User: The target is a DUF2288 family protein from Arenicella: MNINEAQSNLVAKLHSETAHCAWRELQRFFAQGKVLVVDPSLDLVSIGVSIAEDDAATLKPLIDAAKISAPSSDLARKWYQDDAELWTLVVAPYVLVQDASREA

The starting nanobody is: QVQLQESGGGLVQPGGSLRLSCAASGRTSSIHDMSWFRQAPGKEREFVAVAQKLLGRTFYADSVQGRFTVSRDDAKNTVYLQMNSLKPEDTAVYYCAIDGLGGSVEGYDYWGQGTQVTVSS

Backbone model:
Amino acid sequence: MNINEAQSNLVAKLHSETAHCAWRELQRFFAQGKVLVVDPSLDLVSIGVSIAEDDAATLKPLIDAAKISAPSSDLARKWYQDDAELWTLVVAPYVLVQDASREA
Amino acid sequence: QVQLQESGGGLVQPGGSLRLSCAASGRTSSIHDMSWFRQAPGKEREFVAVAQKLLGRTFYADSVQGRFTVSRDDAKNTVYLQMNSLKPEDTAVYYCAIDGLGGSVEGYDYWGQGTQVTVSS
């Protein structure tokens, strides 16, 4: 299996595992700091691949620019009050979320 | 593949301080989040704090925010919990727990045996 085939398989797997999930159902993960907010400008599956492959070189500049971040208390409160649904992708031990409605 | 050894528990008066340590040994290269949990008698085990590897951030339960500080020394594969302004409500067995990449999101991959912290006059 070549590198392009292995990465394509991982991309397809993570794409199939991406789902809408209510923020209210993610509270236990939020409380444990497991939730990562992915900026709407980024491709959620691509970030999931980078995390699964432990690609620190790709991830560090995005973290430094706050494009991958922990949910702020204000954002978490707003999402809870709004009964927000988020694109959600689990890459253990993390739960990645992305607010699809921010572009509207 | 990872073994956890906690230390630093004991008896302390209210308002006092204690520092817990948890050293990881074995195949430590996959370690990501290093966390503390606690369980008081008759209660469920509850989250206390986490030192996250990816974001380099710390998170705390509301009940300990501002009083407890989690930190980690990756060269020693050790996580610490500095507990200040201790209250009787902090009395519990404290456990460290570690997640690795590819493990479980619903639980922690490795757990220590626990260390007793008792806050009493």
């Amino acid at each position: 299996m070549n590198i392009n085939e292995a990465q394509s398989n991982l991309v397809a797997k993570l794409h199939s595992e991406t789902a809408h999930c209510a923020w209210r159902e993610l509270q236990r993960f939020f409380a444990q700091g497991k939730v990562l907010v992915v900026d709407p400008s980024l491709d959620l599956v691509s970030i999931g691949v980078s995390i699964a492959e432990d690609d620190a070189a790709t991830l560090k500049p995005l973290i430094d620019a706050a494009k991958i971040s922990a949910p702020s208390s204000d954002l978490a409160r707003k999402w809870y009050q709004d009964d927000a649904e988020l694109w959600t992708l689990v890459v253990a031990p993390y739960v990645l979320v992305q607010d699809a409605s921010r572009e509207a | 593949q990872v073994q956890l050894q906690e230390s630093g528990g004991g008896l302390v008066q209210p308002g006092g301080s204690l520092r817990l340590s948890c050293a990881a040994s074995g195949r430590t290269s996959s370690i990501h989040d290093m966390s503390w949990f606690r369980q008081a008698p008759g209660k469920e085990r509850e989250f206390v704090a986490v030192a996250q590897k990816l974001l380099g951030r710390t998170f705390y339960a509301d009940s300990v925010q501002g009083r407890f500080t989690v930190s980690r020394d990756d060269a020693k594969n050790t996580v610490y919990l500095q507990m200040n302004s201790l209250k009787p409500e902090d009395t519990a067995v404290y456990y460290c727990a570690i997640d690795g990449l590819g493990g479980s999101v619903e639980g922690y991959d490795y757990w220590g045996q626990g260390t007793q912290v008792t806050v009493s006059s």

Advisor: Every structure and binding outcome here is a computed prediction, not a measurement.

User: The first round makes G107L and Y108V in CDR3, numbering sequentially along the chain. G107 grazes target K34, and Y108 rests against it. True or false: the pair is predicted to cost binding.

Advisor: True, predicted binding is lost, and the starting design remains the parent. The variant has no reliable pose, so contacts cannot explain the loss.

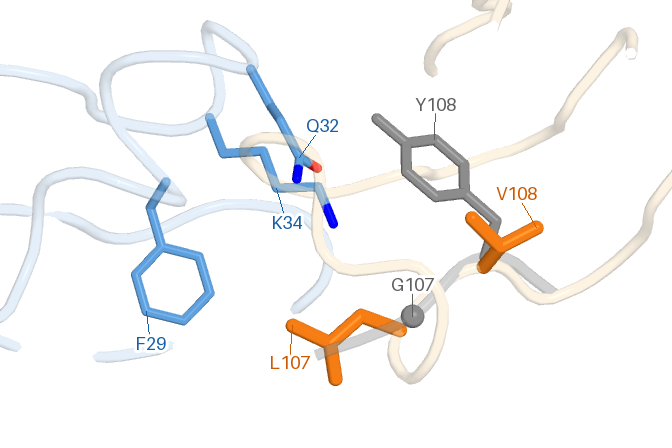
G107L and Y108V overlaid on the parent's pose near target F29, Q32 and K34, with old side chains gray, new ones orange and target residues blue. Throughout, dashed lines are the polar contacts of just the one model drawn; some don't hold up in repeat predictions, and the text doesn't count them.

User: In CDR2, L55 contacts target L36, I63, I68, S69 and A70. Is L55I a gain or a loss?

Advisor: A predicted gain, and it becomes the parent. I55 keeps only target L36 and I63, so its branched shape may suit this hydrophobic patch better despite its narrower reach.

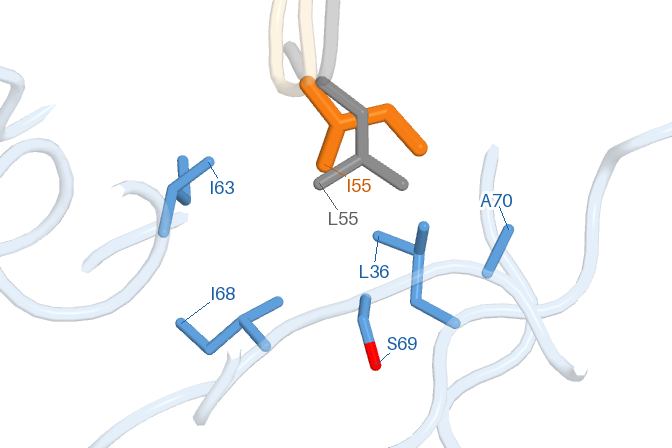
L55I beside target L36, I63, I68, S69 and A70.

User: What verdict would you give L54I with G103T? In CDR2, L54 lies against target I51 and L59, while G103 in CDR3 skims target A92.

Advisor: Unfavourable; modelled binding goes down, and the parent stays. I54 meets target D54, L59 and Y94 but leaves I51, T103 still skims A92, and binder R57 loses target A70. Leaving I51 may matter, though neither substitution is isolated.

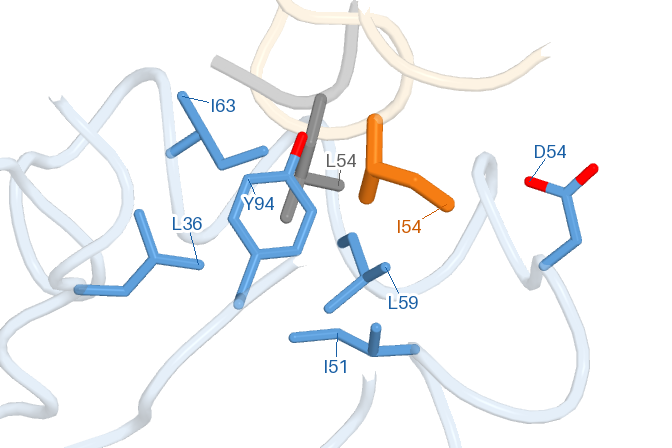
L54I among target I51, D54, L59 and Y94.

User: S30 in CDR1 has no stable contact with the target. Does S30R tend to improve or spoil binding?

Advisor: It seems to do neither in the predictions and is not kept. R30 brushes target A52 and D54, probably too loosely for a useful charge pair, and binder I55 picks up target A70.

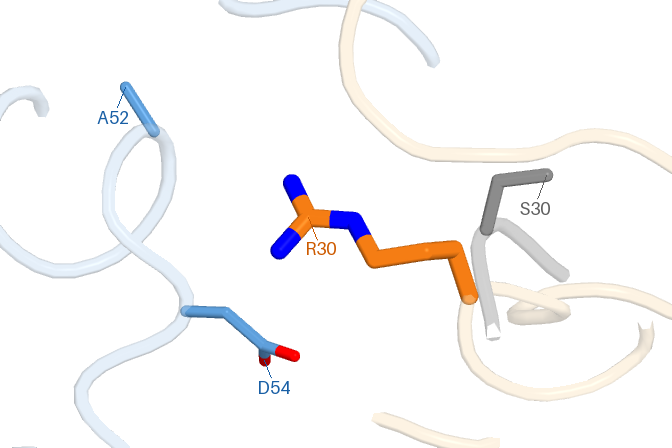
S30R near target A52 and D54.

User: In CDR3, L101 touches target D54, while E106 forms a salt bridge with target R28 and leans on F29. True or false: L101P with E106L would cost binding.

Advisor: True, predicted binding falls, so the parent stands. P101 only grazes target A92 and P93, and L106 meets target R28, F29 and Q32 without the salt bridge. Binder G102 loses its backbone hydrogen bond to target A92, suggesting that proline may distort the loop.

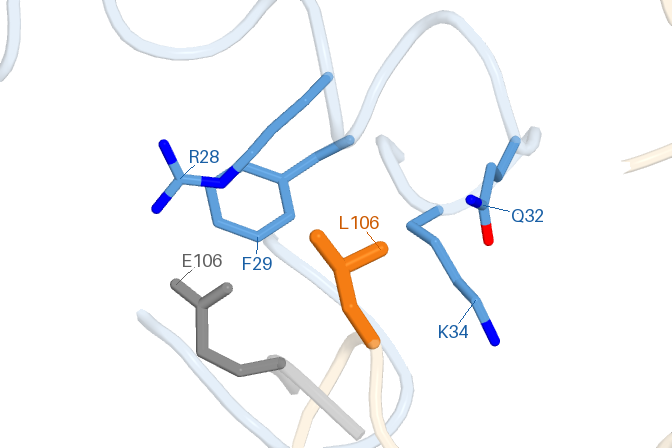
E106L beside target R28, F29 and Q32.

User: D33 in CDR1 touches and hydrogen-bonds to target Y94. Is D33Y a gain or a loss?

Advisor: A predicted wash, leaving the parent unchanged. Y33 spreads over target G33, K34, P93 and Y94. It bonds to the G33 backbone while binder Q52 stops doing so, so the gains may be offset.

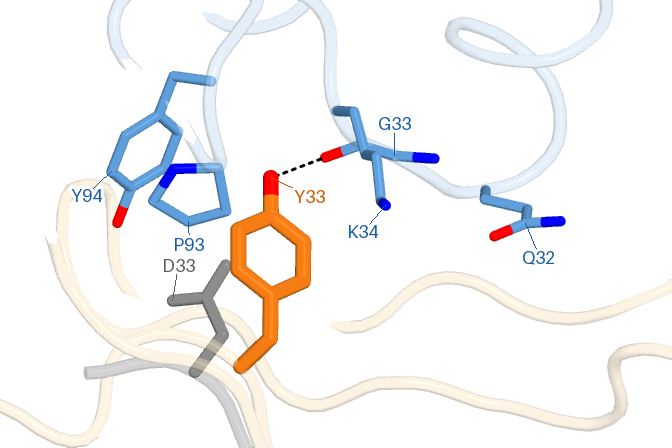
D33Y with target G33, K34, P93 and Y94.

User: What is the verdict on Q52F with S104T? Q52 in CDR2 has that bond to target G33, and S104 in CDR3 brushes target A92.

Advisor: Unfavourable; computed binding drops, and both are discarded. F52 trades the bond for contact with target L36 and Y94. T104 takes over a backbone hydrogen bond to target K34 from binder V105, which also leaves target V90. The ring may be too bulky, but either change could be responsible.

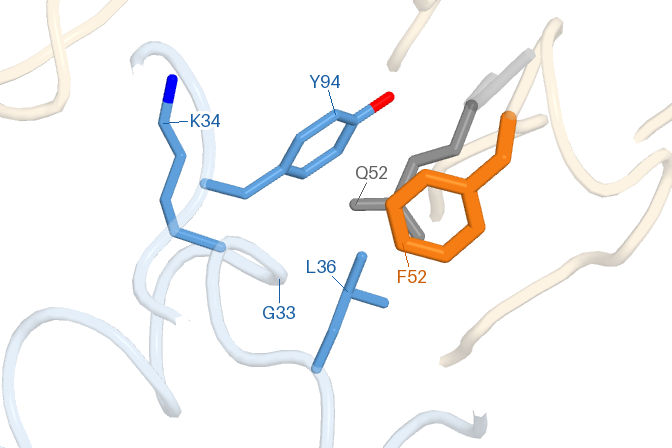
Q52F near target G33, K34, L36 and Y94.

User: Binder I55 sits against target L36 and I63, and binder L101 against target D54. Does I55P with L101N improve or spoil binding?

Advisor: It spoils predicted binding badly, and the parent stays. No dependable pose emerges. Proline may bend CDR2 and asparagine removes a hydrophobic side chain, but that is inference from chemistry alone.

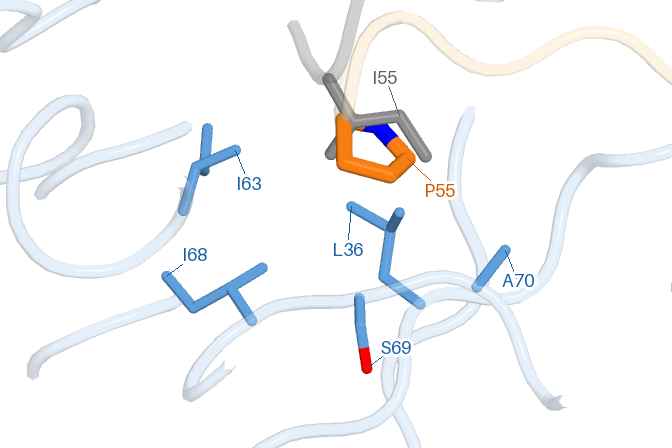
I55P with target L36, I63, I68, S69 and A70.

User: True or false: L54A, shortening the binder leucine that meets target I51 and L59, would cost binding.

Advisor: True, binding is predicted to weaken, so leucine stays. A54 only skims target D54, L59, I63 and Y94. A methyl group is probably too small to fill this largely hydrophobic site.

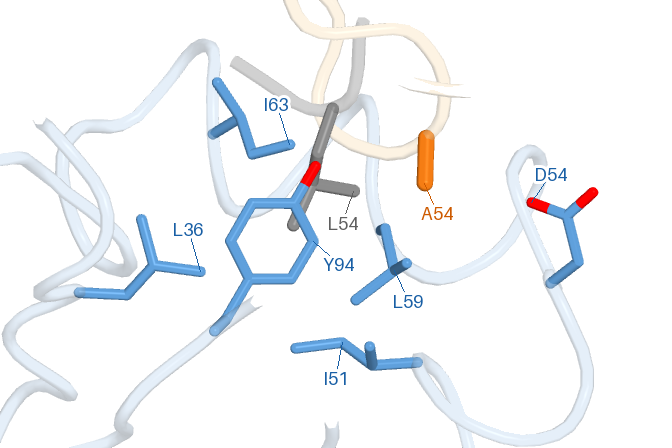
L54A among target I51, D54, L59, I63 and Y94.

User: In CDR3, D99 rests on target P93, and G100 grazes target A92 and P93. Is D99S with G100L a gain or a loss?

Advisor: A predicted gain, giving a new parent. Both positions keep their contacts, but binder H32 now reaches target P93, binder I55 target A70, and binder L101 target I51. The pair may help indirectly by settling the loops.

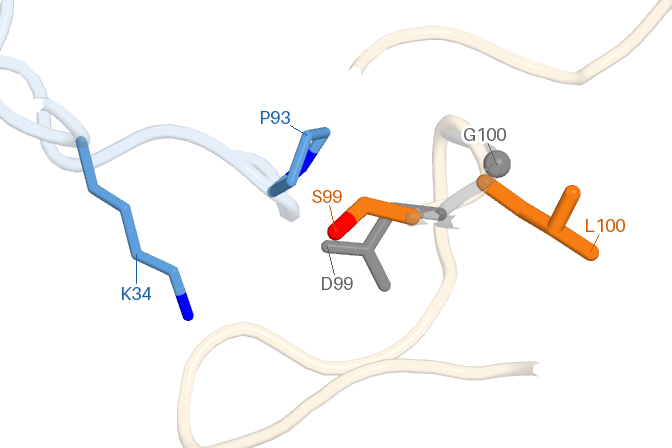
D99S and G100L near target K34 and P93.

User: F59 in CDR2 covers target A31, Q32 and G33. What verdict does F59I get?

Advisor: Unfavourable; expected binding goes down, and F59 stays. I59 reaches only target G33, while binder D33, F47 and Y108 lose interactions with target Y94, Q32 and K34, respectively. The broad ring probably helps seat this whole face.

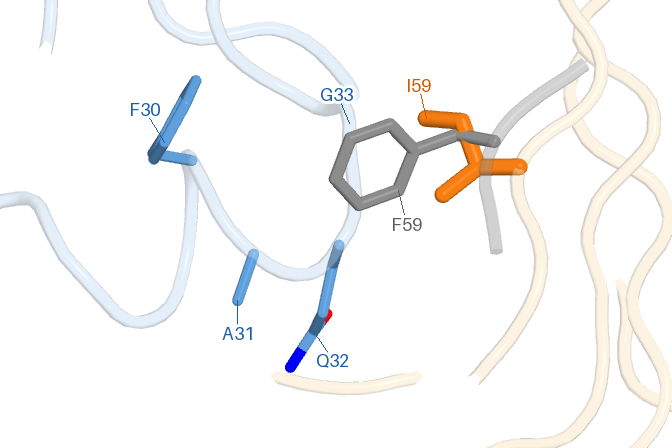
F59I beside target A31, Q32 and G33.

User: R57 in CDR2 lies against target A70. Does R57E tend to improve or spoil binding?

Advisor: It improves predicted binding and joins the parent. E57 hardly reaches target A70, but binder F59 shifts there from target A31 and Q32. Binder Q52 gains target Y94, and binder I55 gains target S69. With no salt bridge appearing, the benefit may come from this repacking.

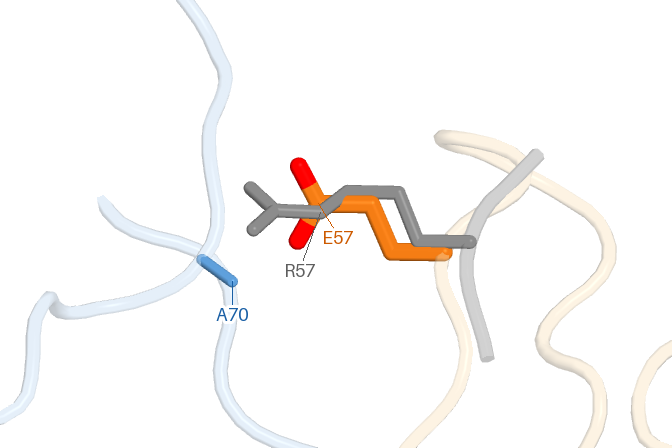
R57E next to target A70.

User: G102 in CDR3 shares a backbone hydrogen bond with target A92. True or false: G102H would cost binding.

Advisor: False; predicted binding is retained, though the parent does not change. H102 keeps that bond, which needs no side chain, and also touches target A52 and bonds to its backbone. The contacts do not explain why this brings no gain.

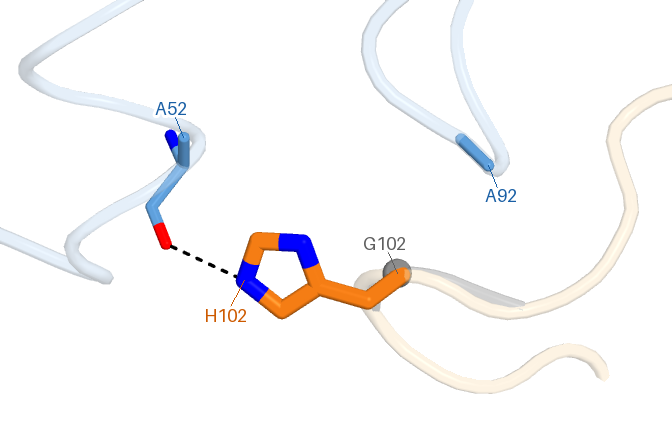
G102H with target A52 and A92.

User: Binder D33 hydrogen-bonds to target Y94, and binder Y108 leans on target K34. Is D33N with Y108L a gain or a loss?

Advisor: Neither, by prediction, and the parent stands. N33 merely brushes target K34, P93 and Y94, L108 has no lasting contact, and binder G107 loses its backbone bond to target K34. The lost interactions seem dispensable here.

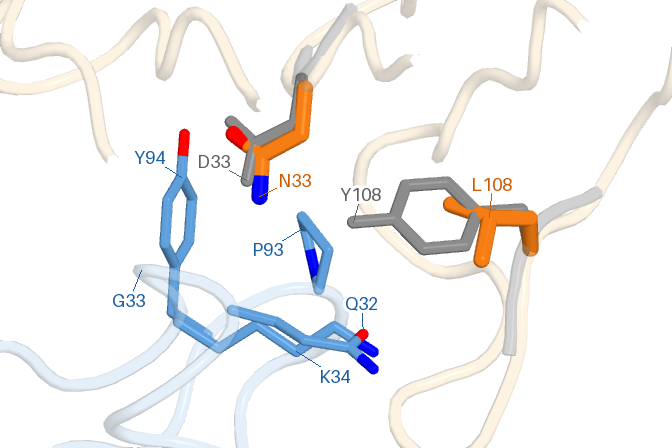
D33N and Y108L near target K34, P93 and Y94.

User: What verdict would you give D33Y with G102D? Binder D33 bonds to target Y94, and binder G102 to the backbone of target A92.

Advisor: Unfavourable; modelled binding declines, and neither is kept. Y33 makes the same contacts as before and D102 holds the backbone bond, but binder L101 loses target I51. D33Y alone is neutral in an earlier parent, which casts suspicion on the new negative charge without proving it responsible.

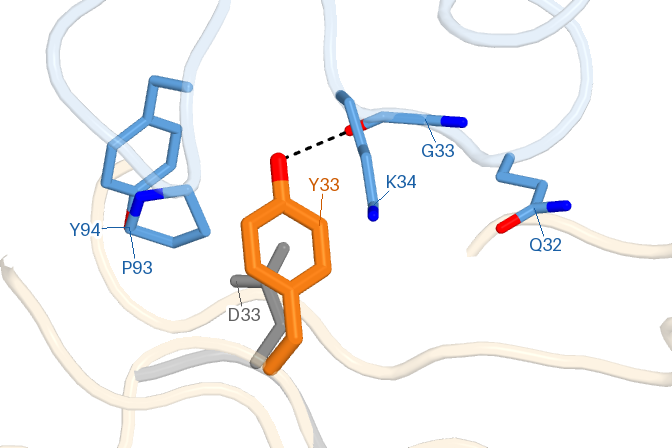
D33Y beside target G33, K34, P93 and Y94.

User: In CDR3, V105 touches target F29 and V90 and makes a backbone bond to K34, while E106 pairs with target R28 and touches F29. Does V105L with E106W improve or spoil binding?

Advisor: It is predicted to do neither, so the parent stays. L105 spans target F29, V90, P93 and V95, and W106 lies against target R28 and F29. The added hydrophobic contact may just balance losing the salt bridge and several interactions with target K34.

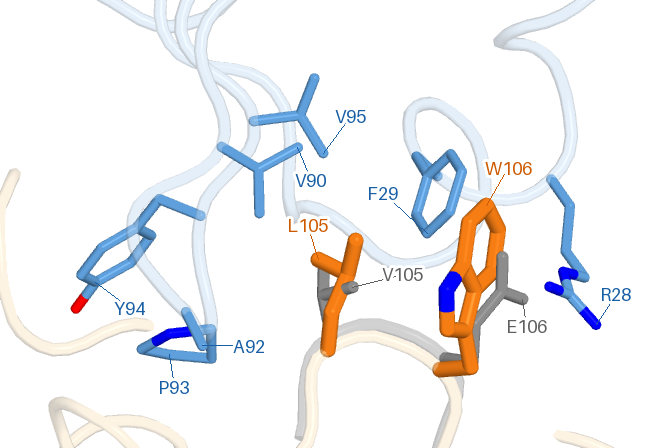
V105L and E106W among target R28, F29, V90, P93 and V95.

User: Binder I55 now contacts target L36, S69 and A70. True or false: I55T would cost binding.

Advisor: True, computed binding is lost, and isoleucine stays. T55 only grazes target L36 and I63. Threonine is similarly branched but smaller and polar, so this patch appears to need hydrophobic bulk too.

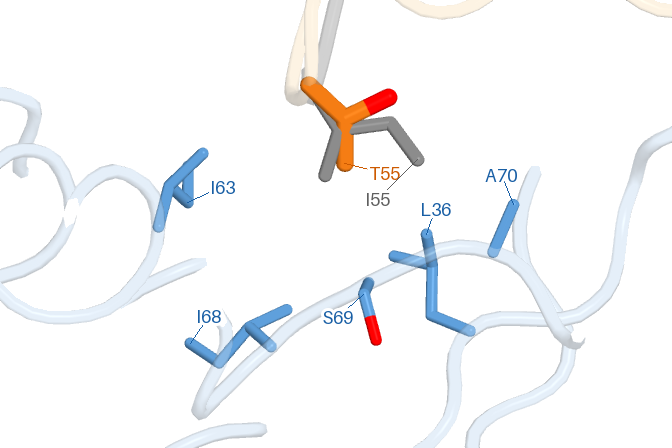
I55T with target L36, I63, S69 and A70.

User: Binder Q52 rests on target Y94, and binder V105 still engages target F29, V90 and K34. Is Q52V with V105A a gain or a loss?

Advisor: A predicted gain, and both are kept. V52 stays on target Y94, and binder D33 now presses against that ring too. A105 has no stable contact, and binder E106 lets go of target R28 and F29. A compact hydrophobic residue may suit Y94, but the contacts do not clearly explain the gain, and neither substitution can take sole credit.

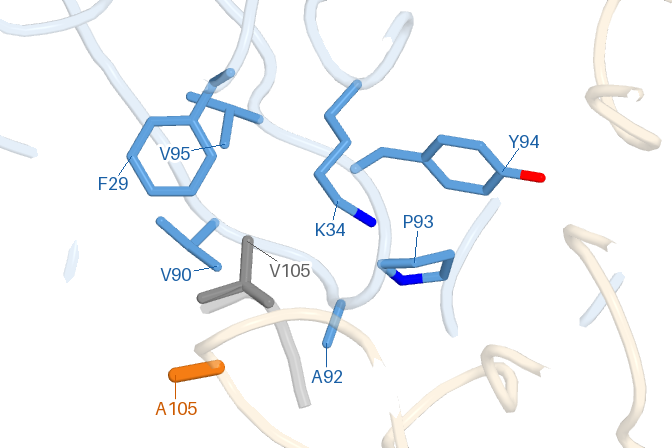
V105A near target F29, K34 and V90.

User: Which design is best overall?

Advisor: The one carrying Q52V, L55I, R57E, D99S, G100L and V105A. It has a confidently modelled interface and is predicted to bind far better than the start: QVQLQESGGGLVQPGGSLRLSCAASGRTSSIHDMSWFRQAPGKEREFVAVAVKLIGETFYADSVQGRFTVSRDDAKNTVYLQMNSLKPEDTAVYYCAISLLGGSAEGYDYWGQGTQVTVSS

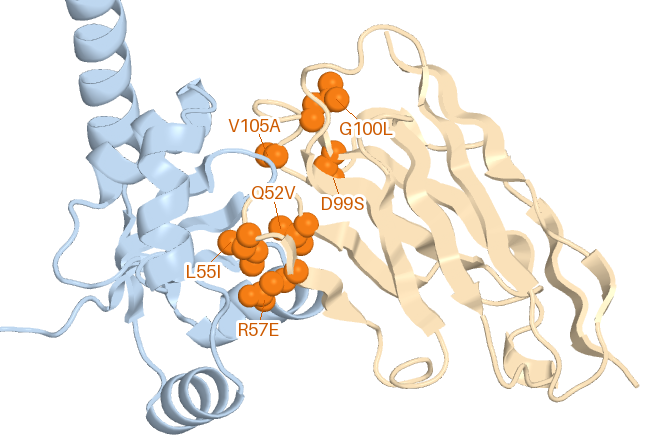
The whole final complex, with the target pale blue, the binder pale orange and side chains that differ from the start as orange spheres.

User: What does this target want from a binder?

Advisor: The predictions favour hydrophobic CDR2 side chains of particular shapes: leucine at 54 against target I51, I63 and Y94, isoleucine at 55 against target L36, I63 and A70, and an aromatic ring at 59 over target G33 and A70. Binder H32, D33 and V52 gather around target Y94. In CDR3, S99 meets target P93, L101 meets target I51 and D54, and the G102 backbone bonds to target A92.

They also favour glutamate over arginine at binder position 57, S99 paired with L100, and V52 paired with A105. The salt bridge to target R28 appears optional, and larger side chains at binder positions 30, 33, 102, 105 and 106 bring no predicted gain. The predictions argue against shrinking binder residue 54, making 55 polar or removing the ring at 59. Less certainly, since the evidence comes from paired substitutions, they disfavour phenylalanine at 52 and proline at 55 or 101.